Client: The site centres on a glutamate near the end of a helix, just before the chain turns into a strand. It belongs to an ABM domain-containing protein from Bacteroidales, and my binder is a nanobody.

The target sequence is: MIRLNVFVRVNETNREKAIEAAKELTACSLKEEGCIAYDTFESSTRRDVFMICETWQNAEVLAAHEKTAHFAQYVGIIQELAEMKLEKFEF

The starting nanobody is: QLQLVESGGGLVQAGGSMRLSCAASGFGGYYSMGWHRQAPGKQRELVAKIGAIGTYYDDSVKGRFTISRDNTKNTVYLQMNSLKVEDTAVYYCAATRHTFDGDETYWGQGTQVTVSS

This is the structural model for those sequences.
Amino acid sequence: MIRLNVFVRVNETNREKAIEAAKELTACSLKEEGCIAYDTFESSTRRDVFMICETWQNAEVLAAHEKTAHFAQYVGIIQELAEMKLEKFEF
Amino acid sequence: QLQLVESGGGLVQAGGSMRLSCAASGFGGYYSMGWHRQAPGKQRELVAKIGAIGTYYDDSVKGRFTISRDNTKNTVYLQMNSLKVEDTAVYYCAATRHTFDGDETYWGQGTQVTVSS
Repeated sequence: MIRLNVFVRVNETNREKAIEAAKELTACSLKEEGCIAYDTFESSTRRDVFMICETWQNAEVLAAHEKTAHFAQYVGIIQELAEMKLEKFEF
Repeated sequence: QLQLVESGGGLVQAGGSMRLSCAASGFGGYYSMGWHRQAPGKQRELVAKIGAIGTYYDDSVKGRFTISRDNTKNTVYLQMNSLKVEDTAVYYCAATRHTFDGDETYWGQGTQVTVSS
């Protein structure tokens, strides 16, 4: 299985739009084959940070996820509005 | 590794049209893509950029140049119409991602566009 922790750092001006894009991304991603877990979490101690937590069955389904229209749309919005940092774990 | 390969440049008469293409390979994730140009003796300047939210054009090319993107082919295009001699430059494709450690920018090798009067 693959666990992704995707940190997003966003200023106050862009925060609402970035979180909205993350909500739409979450809803779409939960419908994908091989998506085991997908959710968005706000930091309780850092207003400028939120995190998208993802668990994928394998590398093939993760690669398919990265090719979806909703990935391009919503990750594209977040990447334009904010800074991203990814941590990837295999287990 | 991520590679950006430009094509479509060459010689064209003023008032003419040309289309540039940039094919990306080895792409994982999403990058904002755009075109820069560098005229002889000048600094490289942003010409056009396309992101998920919208597009940007330098004032000198507005109304004449159109940027577009085909995500299925991971390719960005620059349609250049009503070309002027001052558009003569090496045109570079760029891909940018914003990270916690700063921006990651990748460049193509460039393609020469020469506009003759």

How do they meet?

Consultant: All the structures and binding effects here are computed predictions, with no laboratory measurement behind them. Numbering runs sequentially along each chain, without an antibody scheme, and that glutamate is the target's E80.

In the binder's CDR1, Y30 lies against target A72, V75 and G76. In CDR2, A52 and I53 both hydrogen-bond to E80 through their backbones. In CDR3, R97 rests on target Q79, while H98 and F100 reach the target's strands. The best design at any point serves as the parent sequence.

Client: How does binding shift, if at all, with Y30->L and H98->S in the binder?

Consultant: It shifts sharply downward in the prediction. Y30 covers the helix with a broad ring, and H98 touches target E83 while its backbone bonds to Q79 and M84. Both replacements are smaller and may lose packing, but the variant has no reliable placement to confirm that.

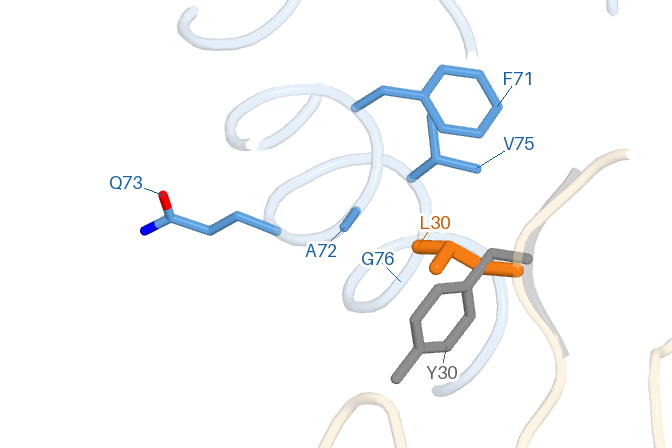
Y30->L is overlaid on the parent's pose, with the old side chain gray, the new one orange and target residues including A72, V75 and G76 blue. Each close-up shows one of several predicted models, with close polar atoms joined by dashes; the description keeps to bonds found in a majority of the models.

Client: Is G51->K with T99->N predicted to strengthen or weaken binding?

Consultant: It is predicted to weaken it greatly. G51 only grazes target E80, and T99 brushes E83 and M84. Lysine near glutamate sounds attractive, but there may be no room for it. Without a dependable pose, the cause stays open.

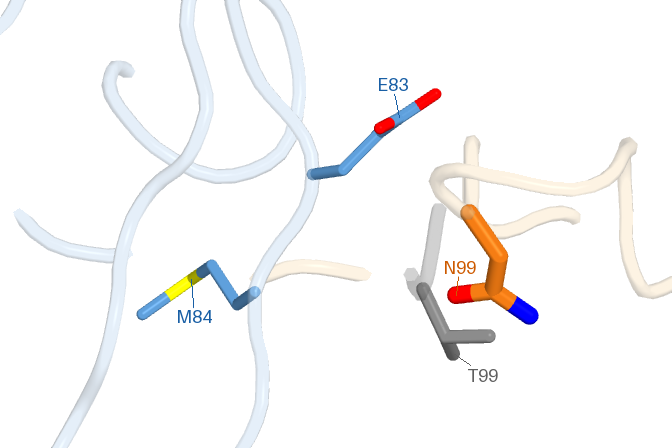
T99->N is overlaid on the parent's pose beside target E83 and M84.

Client: Suppose someone swaps in R97->Q and F100->Y. Is that an upgrade?

Consultant: No, a large predicted downgrade, with no settled docking. R97 leans on target Q79, and F100 nestles among F7, V8, R9, E83, M84 and K85. Tyrosine's hydroxyl could be awkward to bury there, though losing the arginine could matter as much.

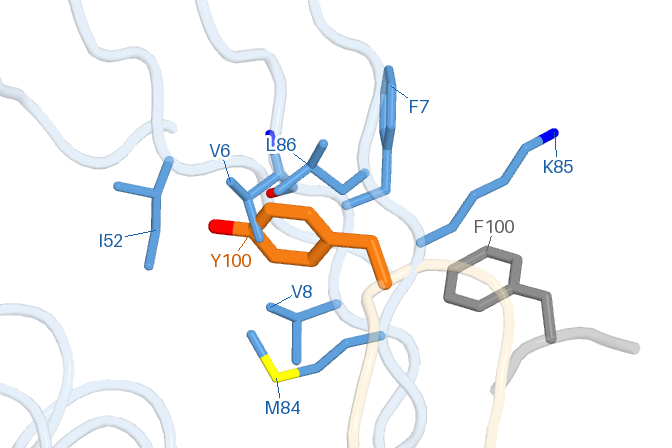
F100->Y is overlaid on the parent's pose near target F7, V8, M84 and K85.

Client: Which way does binding move with I53->L and H98->K?

Consultant: Predicted binding moves upward. L53 keeps isoleucine's contacts with target E80 and L81. K98 keeps the backbone bonds to Q79 and M84 and the contact with E83, then adds packing against A82 and a hydrogen bond to E80's backbone. A flexible amine plausibly suits the exposed carbonyls at a helix end, although neither substitution is isolated. Both enter the parent sequence.

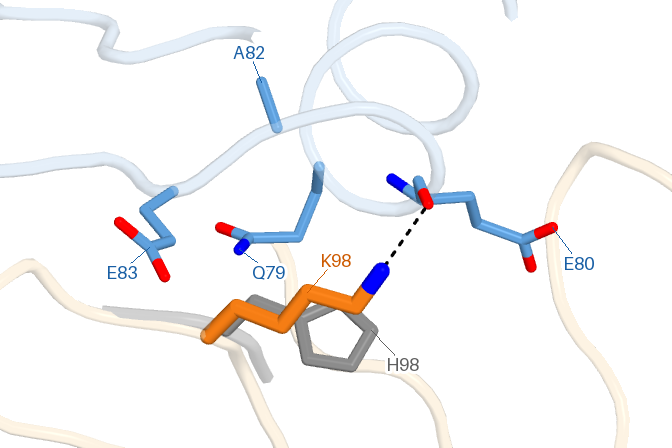
H98->K is shown with target Q79, E80, A82 and E83.

Client: Should S32->H with K98->Q strengthen or weaken binding?

Consultant: It is expected to weaken it severely, and no trustworthy pose emerges. Glutamine is shorter than lysine and neutral, so it may miss the backbone of target E80. Histidine also adds bulk where S32 just skims E80. Either could be responsible.

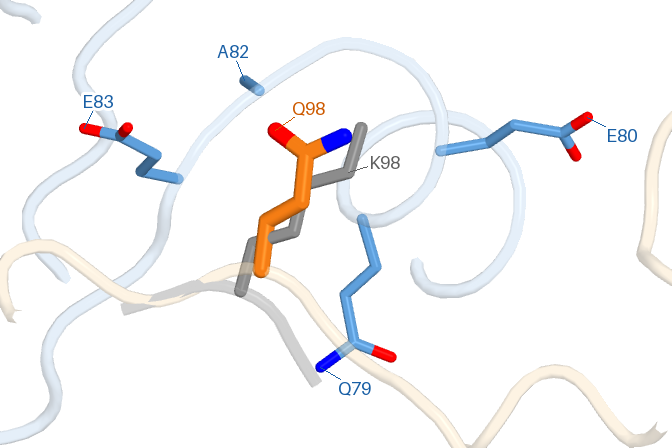
K98->Q is shown with target Q79, E80, A82 and E83.

Client: Would A52->I plus T99->G be an upgrade?

Consultant: No, a steep downgrade in the model, which cannot place the variant with confidence. A52 sits against target G76 and I77, where a branched side chain might push CDR2 off the helix. T99 makes little contact, though glycine could loosen its loop.

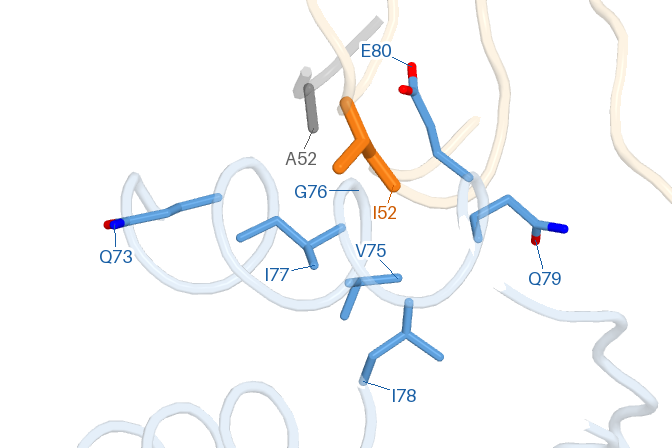
A52->I is overlaid on the parent's pose near target G76, I77 and E80.

Client: How does binding shift with L53->G alone?

Consultant: It shifts far downward in the prediction, leaving no clear binding geometry. L53 packs against target E80 and L81. Glycine could in principle keep the backbone bond to E80, so the side chain probably matters for covering the helix or steadying the loop.

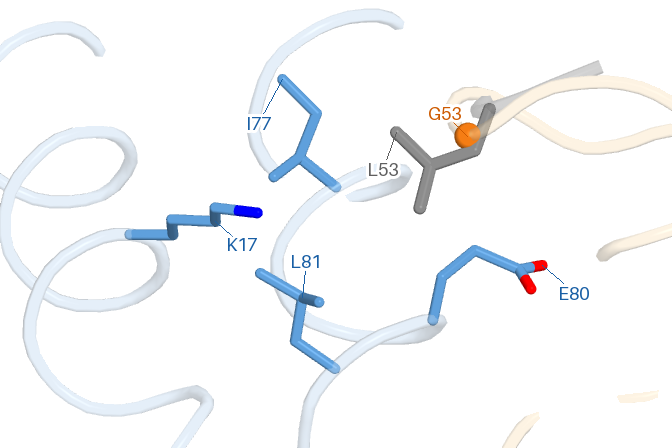
L53->G is shown with target K17, I77, E80 and L81.

Client: Are T99->I and F100->D together predicted to strengthen or weaken binding?

Consultant: They are predicted to weaken it greatly. Aspartate puts a negative charge near target E83 and removes the ring that packs against the strands. That seems likelier to hurt than changing the lightly engaged T99, but the new contacts are too uncertain to read.

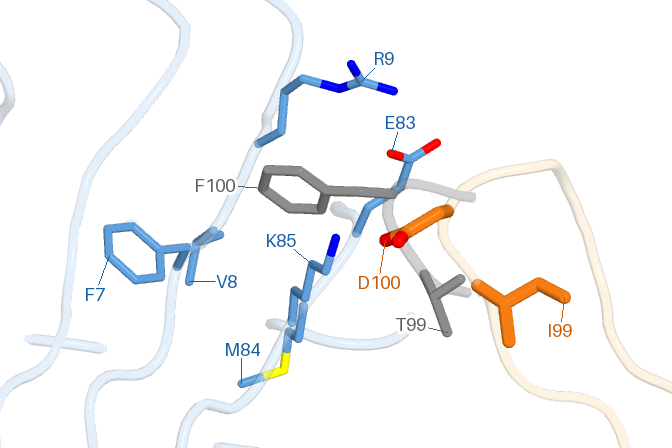
T99->I and F100->D are shown with target F7, R9, E83 and M84.

Client: Suppose A52->Y and F100->M go in. Is that an upgrade?

Consultant: No, a major predicted downgrade, without a credible pose. Tyrosine may be too big for alanine's place against target G76 and I77. Methionine stays hydrophobic, but lacks the flat face that F100 offers the strands.

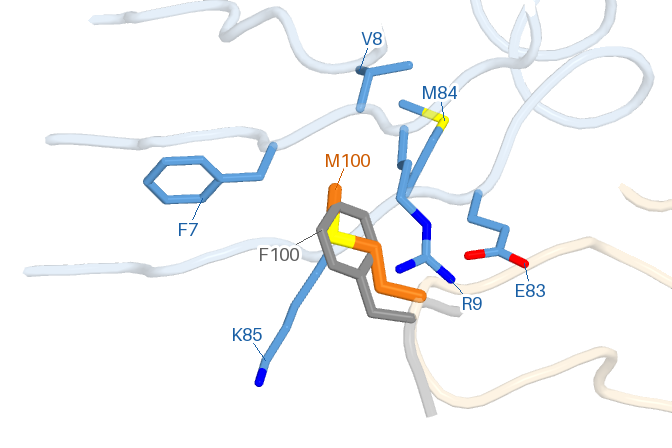
F100->M is shown with target F7, R9, M84 and K85.

Client: Does binding shift with R97->G?

Consultant: Computed binding drops a long way, and the docking becomes uncertain. R97's only steady target partner is Q79, which hardly explains so large a loss. The arginine may also support the shape of CDR3.

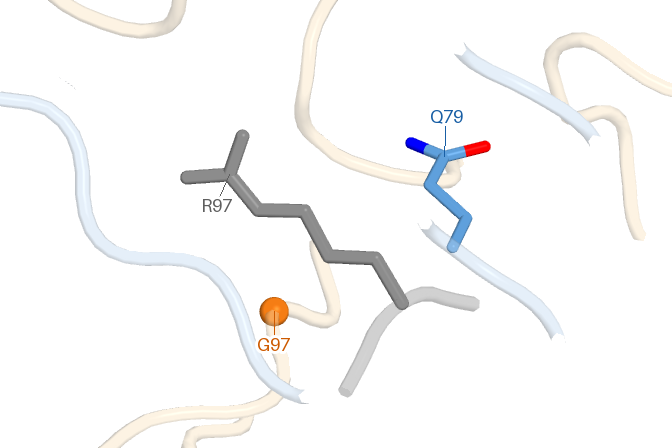
R97->G is shown with target Q79.

Client: Does T99->G by itself strengthen or weaken binding?

Consultant: Neither; predicted binding stays about the same. Glycine brushes target E83 and M84 just as threonine does, so this side chain seems to contribute little. That points to A52->I as the likely problem in the earlier pairing. The parent sequence keeps T99.

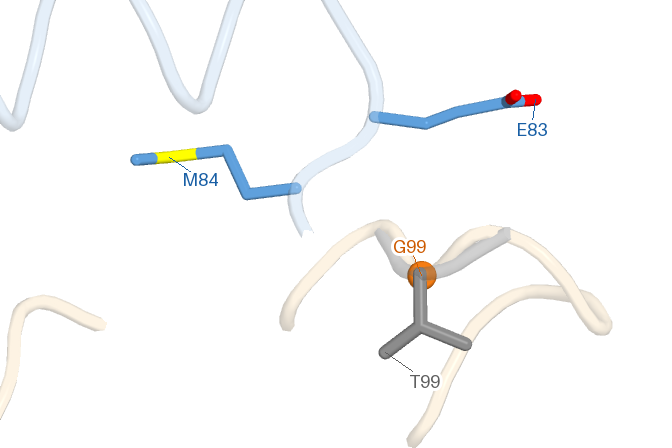
T99->G is shown with target E83 and M84.

Client: Would swapping in A52->M and F100->Y be an upgrade?

Consultant: No, the model gives a large downgrade and no firm placement. Methionine may crowd target G76 and I77, while tyrosine adds a polar group beside the strands. Both variants containing F100->Y carry a second substitution, so its own effect is unknown.

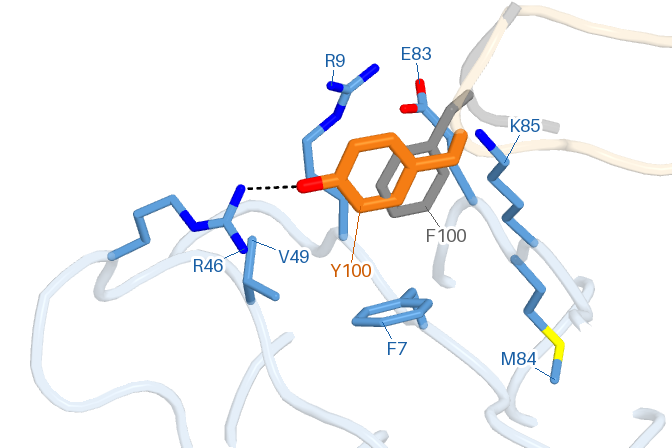
F100->Y is shown with target F7, R9, V49 and M84.

Client: How does binding shift, if at all, with F100->W?

Consultant: It doesn't shift appreciably in the prediction. Tryptophan keeps most of the packing and the backbone bond to target R9, trades V8 for V49, and adds a hydrogen bond to E83's backbone. A larger aromatic apparently fits without a net gain, so F100 stays.

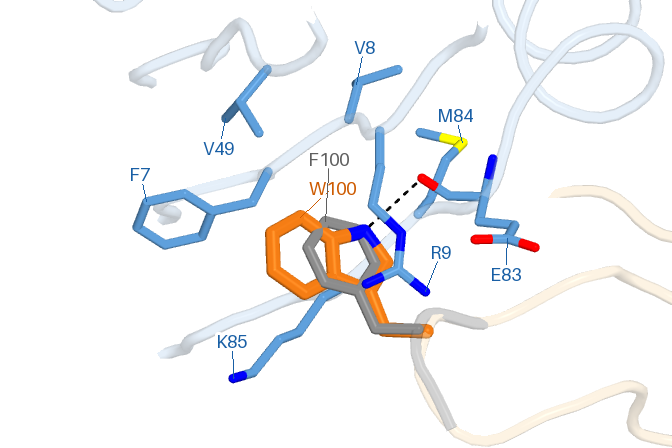
F100->W is shown with target F7, V8, R9, V49 and E83.

Client: Is Y30->N with F100->I expected to strengthen or weaken binding?

Consultant: It is expected to weaken it drastically. The binder loses one ring from the helix around target G76 and another from the strands around F7 and M84. Smaller replacements may cover neither patch well, though there is no reliable complex to inspect.

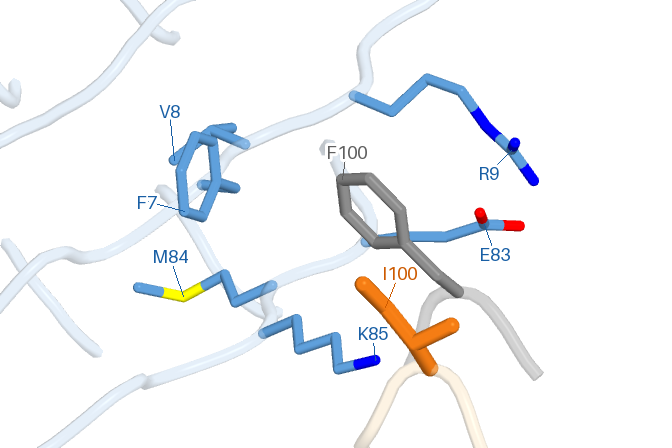
F100->I is shown with target F7, R9, M84 and K85.

Client: Suppose someone introduces G29->R and K98->H. Is that an upgrade?

Consultant: No, a heavy predicted downgrade, with the pose unresolved. Histidine presumably gives up lysine's bond to the backbone of target E80. Yet the starting design docks with H98, so arginine may share the blame by adding bulk where G29 grazes target E66 and F71.

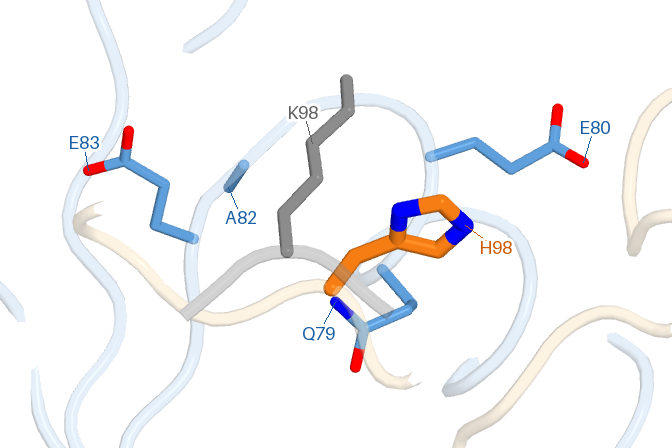
K98->H is overlaid on the parent's pose beside target Q79, E80, A82 and E83.

Client: Where does binding go with Y30->L and F100->Q?

Consultant: Modelled binding goes sharply downward, and no convincing arrangement appears. Again the rings facing the target's helix and strands both disappear, and polar glutamine seems a poor match for target F7 and M84. The two effects cannot be separated.

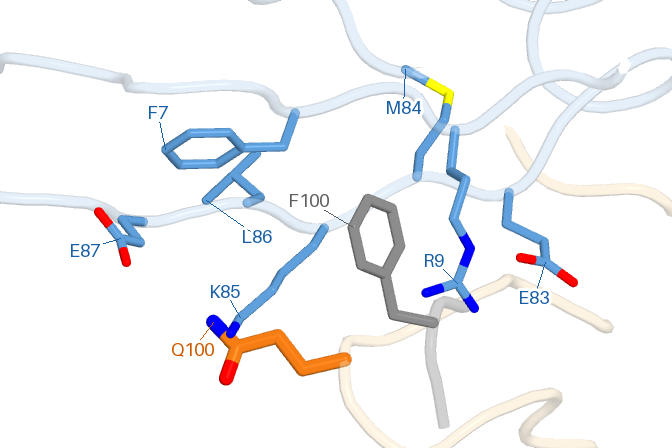
F100->Q is overlaid on the parent's pose near target F7, R9, M84 and K85.

Client: Is G54->S predicted to strengthen or weaken binding?

Consultant: It is predicted to strengthen it. G54 has no lasting target contact, whereas serine hydrogen-bonds to E80 through both its backbone and its hydroxyl. Extra donors around that carboxylate probably explain the gain. The binder's K98 also shifts its packing from target A82 to E80. S54 joins the parent sequence.

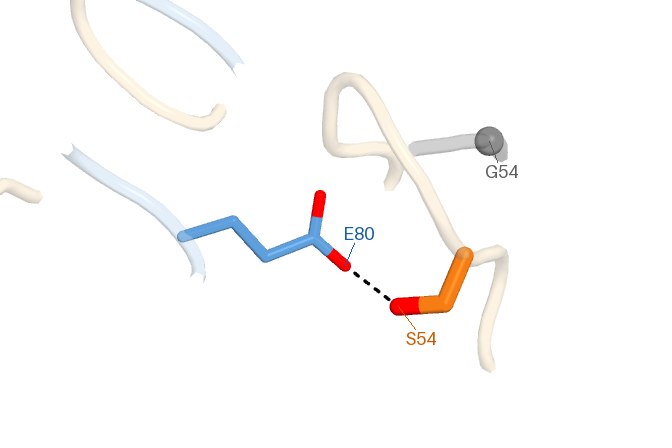
G54->S is shown with target E80.

Client: Would S54->D with R97->I be an upgrade?

Consultant: No, a large computed downgrade, with no dependable pose. Aspartate replaces a hydrogen-bond donor with a negative charge beside target E80, which probably repels it. Isoleucine may also disturb the contact R97 makes with target Q79.

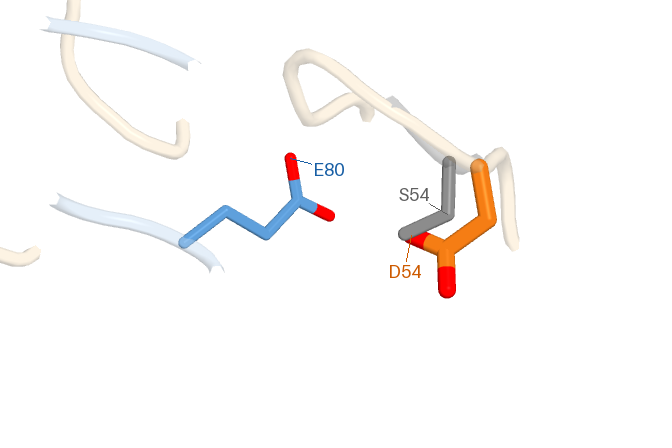
S54->D is shown with target E80.

Client: How does binding shift with S32->I and S54->H?

Consultant: It shifts upward in the prediction. H54 keeps both the backbone and side-chain hydrogen bonds to target E80. I32 lightly touches Q79 and E80, where the parent's S32 has no consistent contact. These small differences don't clearly explain the gain or show which substitution supplies it. Both are carried forward.

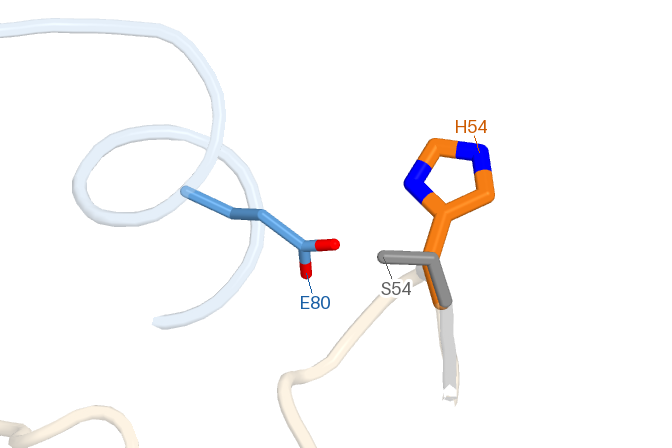
S54->H is shown with target E80.

Client: Which design comes out best overall?

Consultant: The one carrying S32->I, I53->L, G54->H and H98->K relative to the start. Its predicted binding is far better than the starting design's, though the modelled interface is only moderately confident.

Its sequence is: QLQLVESGGGLVQAGGSMRLSCAASGFGGYYIMGWHRQAPGKQRELVAKIGALHTYYDDSVKGRFTISRDNTKNTVYLQMNSLKVEDTAVYYCAATRKTFDGDETYWGQGTQVTVSS

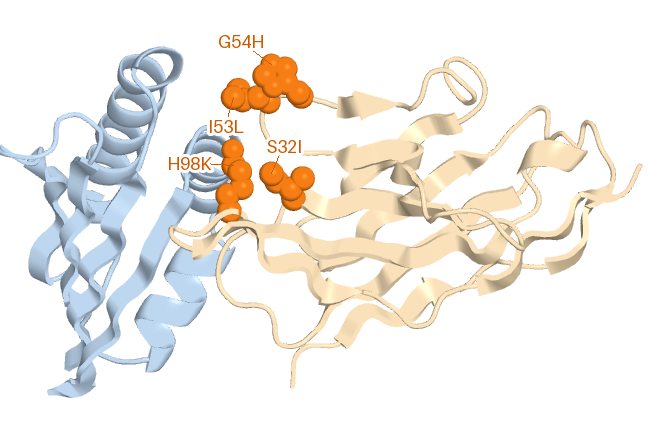
The whole final complex is shown with the target pale blue, the binder pale orange and the side chains that differ from the start as orange spheres.

Client: So what does this target want from a binder?

Consultant: The predictions favor surrounding target E80 with hydrogen-bond donors: the backbones of binder residues 52 to 54, plus a serine or histidine side chain at 54. They favor a small alanine at 52, and leucine at 53, which in the best design lies against target K17, I77, E80 and L81. Y30 covers the helix at V75, G76 and Q79, and isoleucine suits position 32, at least alongside H54.

In CDR3 they favor arginine at 97 against target Q79, lysine at 98 reaching E80's backbone while its own backbone pairs with M84, and phenylalanine or tryptophan at 100 against the strands. Position 99 can do without its side chain.

They argue against glycine at 53 or 97. Bulk at 52, a negative charge at 54 and loss of the rings at 30 or 100 also look worth avoiding, though that advice rests on paired substitutions and is less certain.